# Nanobody designs against tRNA 5-methylaminomethyl-2-thiouridine synthase

Target sequence: MPRYFFHIDNHKPFRDDDGEELPDDNAAWREALRTLRTLESNLDPGQHWRLSVRGPRGPLFDITVDTARLG

Starting nanobody, numbered sequentially along the chain: QVQLVESGGGLVQPGGSLRLSCAASGFTSSNHAMGWFRQDPGKEREFVAALLWNGVPIAYADSVKGRFTISRDNAKNTLYLQMNNPKPEDTAVYYCARAQYKLSLSDEEDVGYWGQGTQVTVSS

A model of the two together, with the target as the first chain:
């Protein structure tokens, strides 16, 4: 099975040196979405998050979240 | 051998505080989400709080938000749950949990490894 690597970058970077074997790119996308579900209760205004997924052929998905208080 | 060992449980009075610890050992990777679940007798385990290995982000069950704080010490491979202002309904066996899918930990099906549990009893 292909191996995918998940990196999270904010004020305290997380790099996935082990990776995870997943069946295909769609499974890697679903894992990325599950990660966002875990993150959601800790989102405050004024934050920046980047979730990067790398596959066998290099960079695959990138999710960025920017929050702000405007009022 | 992979192990999650909880400690710090016991009897606490309402309005007091208690800190639970979970020492992780024997894992070949430290890059999995970890968290706490709890269980009343005769019920399924319920999610309490979760933390990615880098200490960010944190997720909490609505019933404990503002009262419990999850944290970790990377140097000691130890996960903590600070329980402030506990209530009688917080009485349960508390389990340390490590995610099977690395970065997802929001319900029981996400858990790859459980600790043995530590009893917390909040007197009324």
């Amino acid at each position: 099975m292909p191996r995918y690597f998940f990196h999270i970058d904010n004020h305290k970077p997380f790099r996935d040196d082990d990776g995870e074997e997943l069946p295909d790119d769609n499974a890697a996308w679903r894992e990325a979405l599950r990660t966002l579900r875990t993150l959601e209760s800790n989102l405050d205004p004024g934050q920046h998050w980047r979730l990067s997924v790398r596959g066998p052929r290099g960079p695959l998905f990138d999710i960025t979240v920017d929050t702000a208080r405007l009022g | 051998q992979v192990q999650l060992v909880e400690s710090g449980g016991g009897l606490v009075q309402p309005g007091g505080s208690l800190r639970l610890s979970c020492a992780a050992s024997g894992f070949t990777s430290s890059n999995h989400a970890m968290g706490w679940f709890r269980q009343d007798p005769g019920k399924e385990r319920e999610f309490v709080a979760a933390l990615l290995w880098n200490g960010v982000p944190i997720a909490y069950a609505d019933s404990v938000k503002g009262r419990f704080t999850i944290s970790r010490d990377n140097a000691k491979n130890t996960l903590y749950l600070q329980m402030n202002n506990p209530k009688p309904e917080d009485t349960a066996v508390y389990y340390c949990a490590r995610a099977q899918y690395k970065l997802s930990l929001s319900d029981e099906e996400d858990v790859g490894y459980w600790g043995q549990g530590t009893q917390v009893t909040v007197s009324s």

All structures and binding outcomes here were computed, and none was tested by experiment.

## 1. N31L and P57E

The binder's Asn31 in CDR1 and Pro57 in CDR2 had no assignable contacts, because the starting design could not be placed reliably on the target. Compared with that design, the pair of replacements was predicted to preserve affinity about as it was. Placement remained uncertain, and neither was kept.

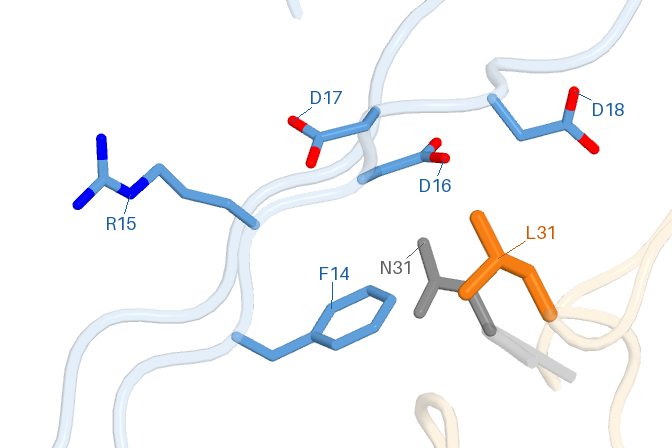
N31L near target residues Phe14 to Asp18, with the old side chain gray, the new one orange and the target's residues blue. Throughout, dashed lines are the polar contacts of just the one model drawn; the text follows the consensus of the predictions, so the two can differ.

## 2. N54K and K102N

These replacements added a positive charge to CDR2 and removed one from CDR3, at residues with no known partners. The variant's predicted affinity, set against the starting design, came out behind. With no dependable model of the complex, contacts could not explain the loss, and both were dropped.

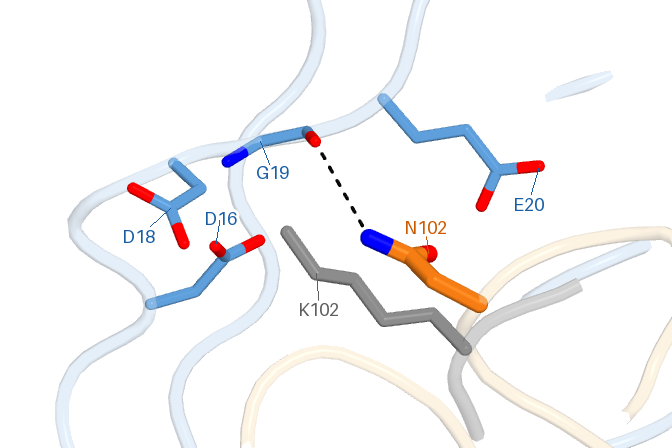
K102N with the target's Asp16, Asp18, Gly19 and Glu20.

## 3. P57T and S104E

Pro57 in CDR2 became threonine and Ser104 in CDR3 became glutamate, again with no established contacts to lose. Grafting these onto the starting design left its modelled grip essentially unchanged. The binding position was still unresolved, and neither was retained.

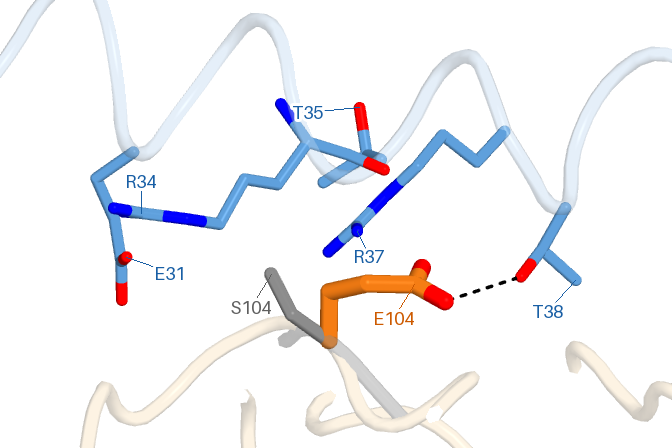
S104E with the target's Glu31, Arg34, Thr35, Arg37 and Thr38.

## 4. I58L and Q100E

I58L moved a side-chain branch in CDR2, and Q100E added an acid to CDR3. Neither original residue had a known partner. The computed outcome was a complex about as stable as before, still without a trustworthy orientation, so the starting design stayed.

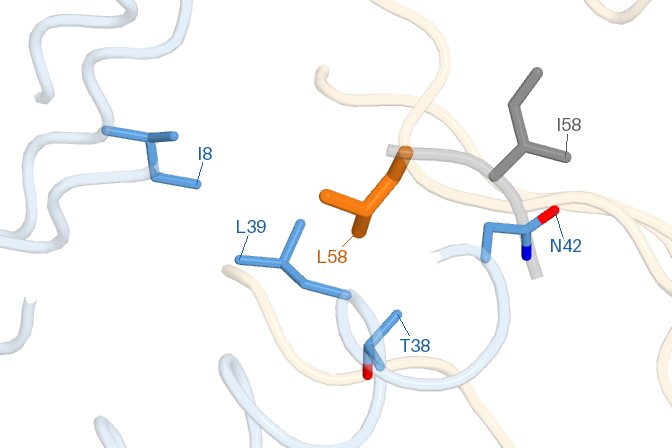
I58L with the target's Ile8, Thr38, Leu39 and Asn42.

## 5. S104K and D107S

Both replacements made CDR3 more positive, at positions whose contacts were unknown. Compared with the starting design, they were predicted to reduce affinity. No reliable structure emerged to show why, and they were discarded.

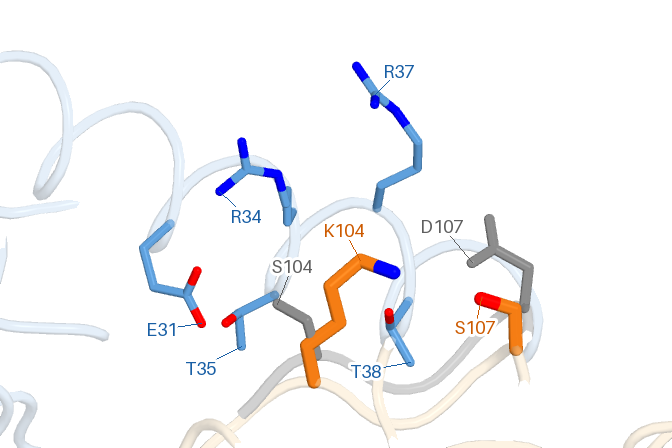
S104K and D107S with the target's Glu31, Arg34, Thr35, Arg37 and Thr38.

## 6. Y101F and L103Y

In CDR3, Tyr101 lost its hydroxyl and Leu103 became a larger aromatic residue. Neither had defined contacts beforehand. Predicted affinity came out roughly even with the starting design. The nanobody still had no settled position, and the pair was not kept.

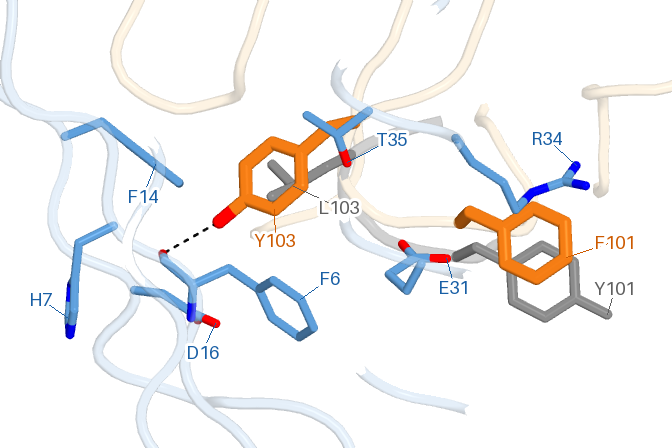
L103Y and Y101F with the target's Phe6, His7, Phe14, Asp16, Glu31, Arg34 and Thr35.

## 7. I58L and S104A

The CDR2 replacement I58L returned, now with removal of the Ser104 hydroxyl in CDR3. Neither starting residue had identifiable partners. Grafting the pair onto the starting design improved its predicted grip, making this the best design so far.

The complex could now be modelled with confidence. The binder's Leu58 lay against Thr38 and Leu39 of the target helix, and Ala104 against Arg34. A small, nonpolar residue may fit well beside the arginine's hydrocarbon stem, where the lysine of design 5 could have been repelled. I58L had brought no gain alongside Q100E, which hints at a role for Ala104, but neither replacement was tested alone.

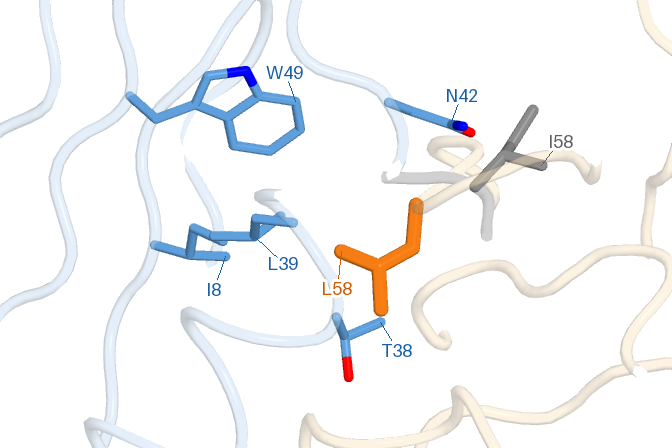
I58L with the target's Ile8, Thr38, Leu39, Asn42 and Trp49.

## 8. A59L and L103P

The binder's Ala59 in CDR2 rested on the target's Asn42, while Leu103 in CDR3 contacted Ile8, Phe14 and Thr35. The two replacements destabilized the modelled complex relative to design 7 and were dropped.

The nanobody could no longer be placed reliably. Proline has less reach than leucine and constrains the backbone, so it may have left a largely hydrophobic patch unfilled. Crowding by the larger Leu59 was also possible.

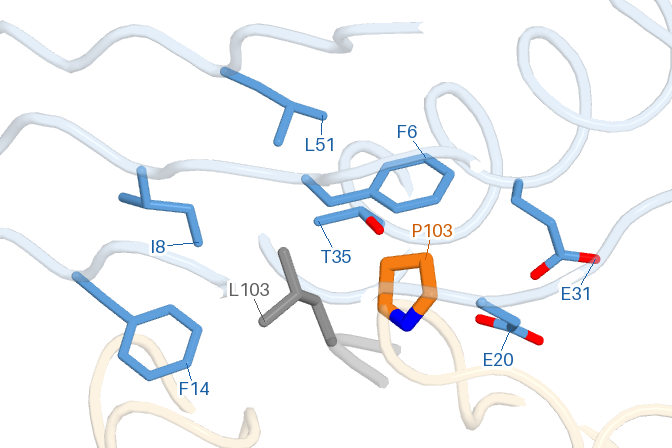
L103P with the target's Phe6, Ile8, Phe14, Glu20, Glu31, Thr35 and Leu51.

## 9. L58K and L105V

The binder's Leu58 covered the target's Thr38 and Leu39, and the backbone of Leu105 in CDR3 hydrogen-bonded to Thr38. Compared with the best design so far, L58K with L105V was predicted to reduce affinity, and neither was kept.

The binding position became uncertain again. Lysine may have brought a charge onto a surface better suited to leucine, or the beta-branched valine may have disturbed the backbone bond.

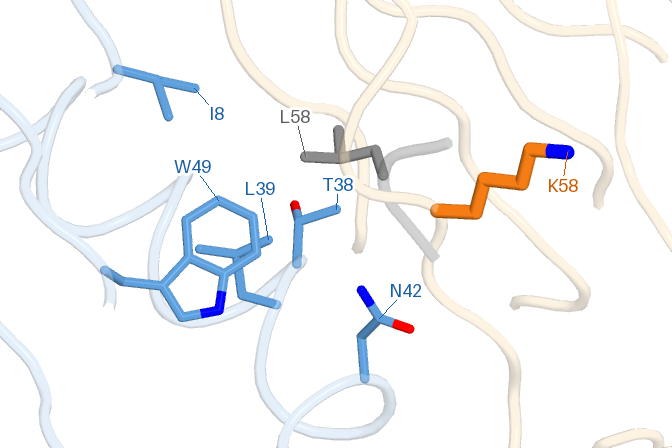
L58K with the target's Ile8, Thr38, Leu39, Asn42 and Trp49.

## 10. W53S and V56T

In CDR2, Trp53 lay against the target's Phe14 and Asp16, and Val56 against Lys12. The variant's predicted affinity came out ahead of design 7, and both replacements were carried forward.

Ser53 only grazed Phe14, and Thr56 only grazed Lys12. However, the binder's Asn54 gained a hydrogen bond from its backbone to Lys12 and another to the backbone of Pro13. A smaller, more polar CDR2 may have settled closer to this target loop, trading bulk for hydrogen bonds.

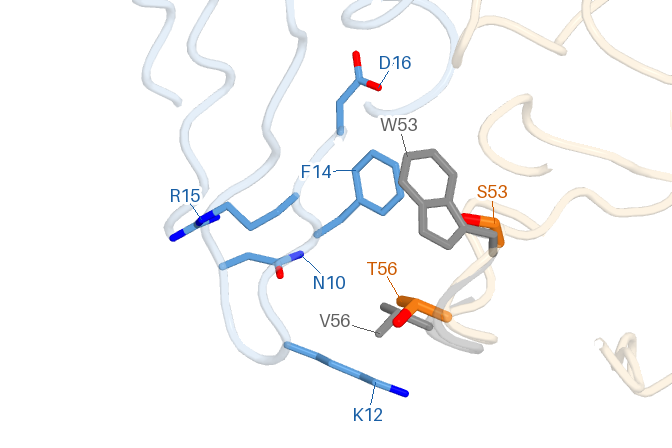
W53S and V56T with the target's Asn10, Lys12, Phe14, Arg15 and Asp16.

## 11. A99S

Ala99 in CDR3 made no persistent contact with the target. Grafting A99S onto the best design so far improved its modelled grip, and it was kept.

Ser99 also stayed clear of the target, so its effect was presumably indirect, perhaps through loop shape. The binder's Tyr101 gained a hydrogen bond to the target's Arg34, while Thr56 and the Pro57 backbone engaged Lys12. Hydrogen bonds from Ser29 to the target's Asp18 and from the Asn54 backbone to Lys12 were lost.

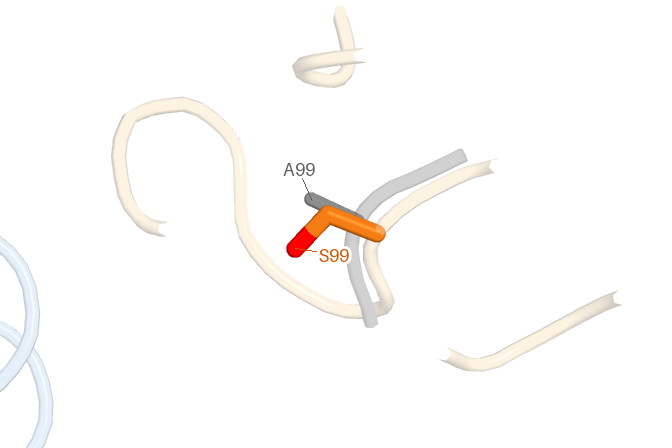
A99S, with no target residue close enough to be drawn.

## 12. S30N and P57I

Ser30 in CDR1 had no lasting target contact, and the backbone of Pro57 in CDR2 hydrogen-bonded to the target's Lys12. The computed outcome was a more stable complex than design 11, and both replacements were retained.

Asn30 made no regular contact, and Ile57 only brushed the target's Trp49. Nearby, the binder's Ser29 regained its bond to Asp18, and Asn31 met Phe14 and hydrogen-bonded to Asp17. Better seating of CDR1 on the acidic loop probably outweighed the loss of the position 57 bond and of the Thr56 and Leu58 contacts with the target's Lys12 and Leu39, respectively.

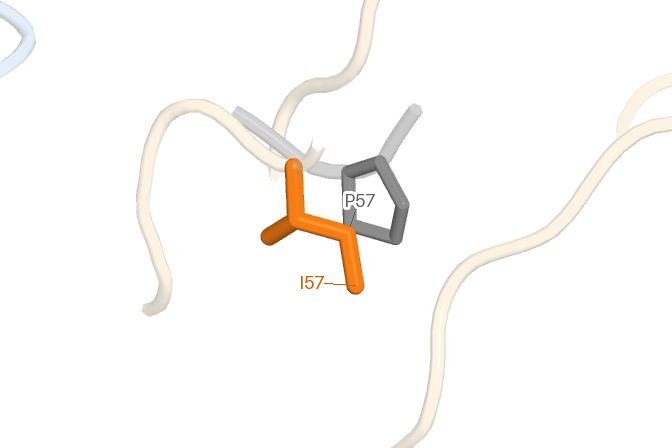
P57I, with no target residue near enough to appear.

## 13. L52F, T56Q and S106Y

In CDR2, Leu52 touched the target's Phe14 and Thr56 touched Trp49, while Ser106 in CDR3 touched Thr38. Compared with design 12, the three replacements were predicted to reduce affinity sharply, and all were discarded.

Locally they looked plausible. Phe52 reached the target's Ile8 as well as Phe14, Gln56 lay along Lys12 and bonded to its backbone, and Tyr106 still met Thr38. But the binder's Ser29 lost Asp18, and Asn31 lost Phe14 and Asp17. The added bulk may have levered CDR1 away from the target.

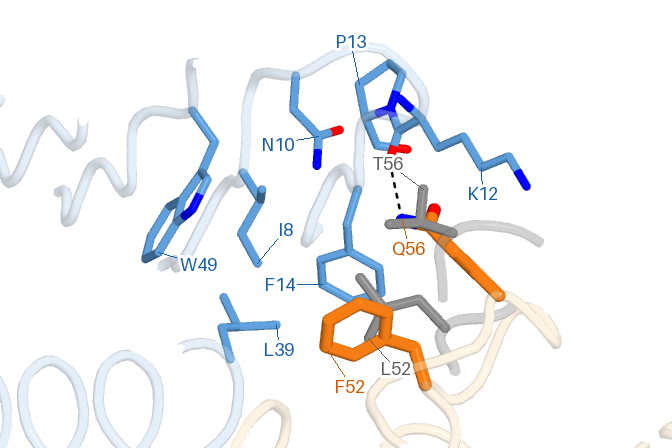
T56Q and L52F with the target's Ile8, Asn10, Lys12, Pro13, Phe14, Leu39 and Trp49.

## 14. L58W and L103N

The binder's Leu58 sat on the target's Thr38, and Leu103 nestled among Phe6, Ile8, Phe14 and Thr35. The variant's predicted affinity came out far behind the best design so far, and neither replacement was kept.

Trp58 and Asn103 made backbone hydrogen bonds, to the target's Asn42 and Thr35, in place of that packing. The binder's Ile57 reached Ile8, and framework residues Tyr60 and Lys65 bonded to Ser41, but CDR1 lost the same contacts as in design 13. Polar asparagine probably suited the hydrophobic patch poorly, although the bulky tryptophan could also have shifted the binder.

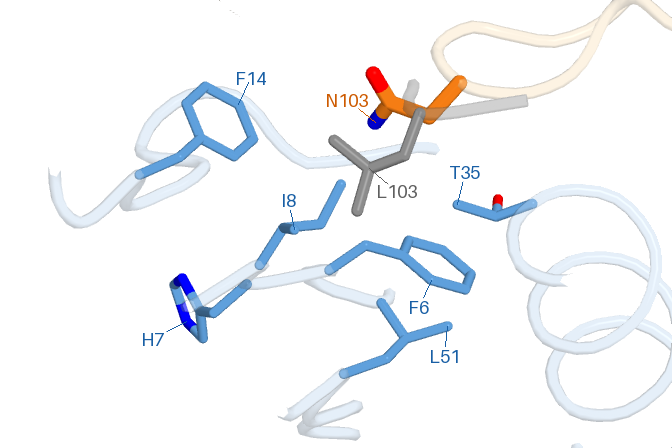
L103N with the target's Phe6, His7, Ile8, Phe14, Thr35 and Leu51.

## 15. L52I and N54K

In CDR2, Leu52 contacted the target's Phe14. Asn54 lay against Lys12 and Phe14, with hydrogen bonds to Lys12 and the Pro13 backbone. Grafting L52I and N54K onto design 12 greatly loosened its predicted grip, and they were dropped.

Lys54 found no stable partner, and Ile52 only skimmed the target's Thr38 and Leu39, suggesting a shifted binder. Ser53, Thr56 and Ile57 picked up the target's Phe14, Lys12 and Leu39, respectively, but Asn31 lost Phe14, Asp17 and Asp18. Lysine may have been too long, or repelled by Lys12. Design 2 also carried N54K and fell behind, though neither design isolated it.

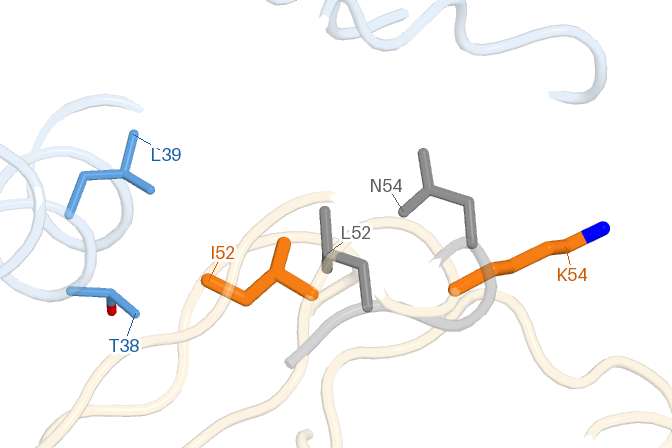
N54K and L52I with the target's Thr38 and Leu39, the old binder laid onto the new pose.

## 16. H32Y, E109K and D110E

His32 in CDR1 had no consistent target contact, while Glu109 and Asp110 in CDR3 both formed salt bridges with the target's Arg34. Together the replacements stabilized the modelled complex relative to design 12, and all were kept.

Tyr32 lightly touched the target's Gly19 and Glu20, and Glu110 maintained the bridge to Arg34. Lys109 made no lasting contact, and the binder's Lys65 lost its packing against Asn42. The longer acid may have served Arg34 well enough alone, but the contacts did not clearly explain the gain.

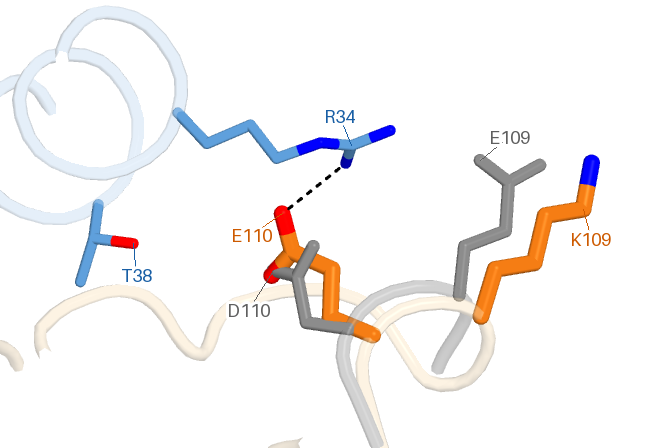
D110E and E109K with the target's Arg34 and Thr38.

## The resulting design and what the target favors

Design 16 was the best overall, with a confidently modelled interface and predicted binding far better than the start. It carried S30N, H32Y, W53S, V56T, P57I, I58L, A99S, S104A, E109K and D110E.

Final sequence: QVQLVESGGGLVQPGGSLRLSCAASGFTSNNYAMGWFRQDPGKEREFVAALLSNGTILAYADSVKGRFTISRDNAKNTLYLQMNNPKPEDTAVYYCARSQYKLALSDEKEVGYWGQGTQVTVSS

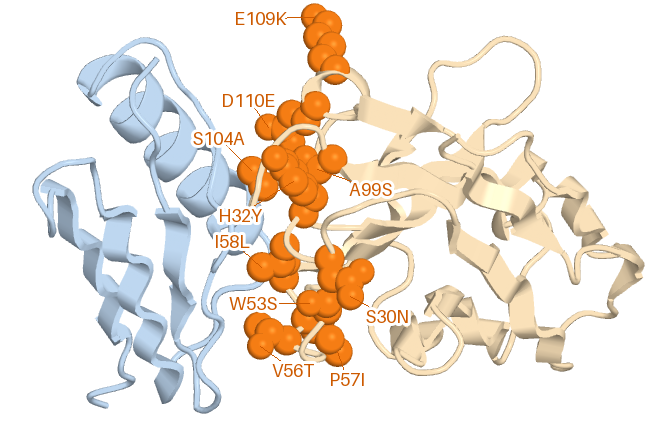
The whole final complex, with the target pale blue, the binder pale orange and side chains that differ from the start as orange spheres.

The predictions favored aliphatic side chains on the target's nonpolar surfaces: Leu103 among Phe6, Ile8, Phe14 and Thr35, Leu52 on Phe14, and Leu58 on Thr38. Around the target's Arg34, they favored a small Ala104, a hydrogen-bonding Tyr101 and an acid at binder position 110. The Leu105 backbone and Ser106 held Thr38, while Ala59, Tyr60 and Lys65 met the target's Ser41 and Asn42.

The target's loop from Lys12 to Glu20 was best matched by polar groups. The binder's Ser29 and Asn31 hydrogen-bonded to its aspartates, Lys102 formed salt bridges with Asp16 and Asp18, and Asn54 bonded to Lys12 and Pro13, flanked by the compact Ser53 and Thr56.

The predictions argued against proline or asparagine at binder position 103, lysine at 54, 58 or 104, and added bulk at 52, 56, 58, 59 or 106, although each was tried only alongside other replacements. Every large predicted loss came with CDR1 giving up contacts on the acidic loop, so the models favored preserving that attachment over adding contacts elsewhere.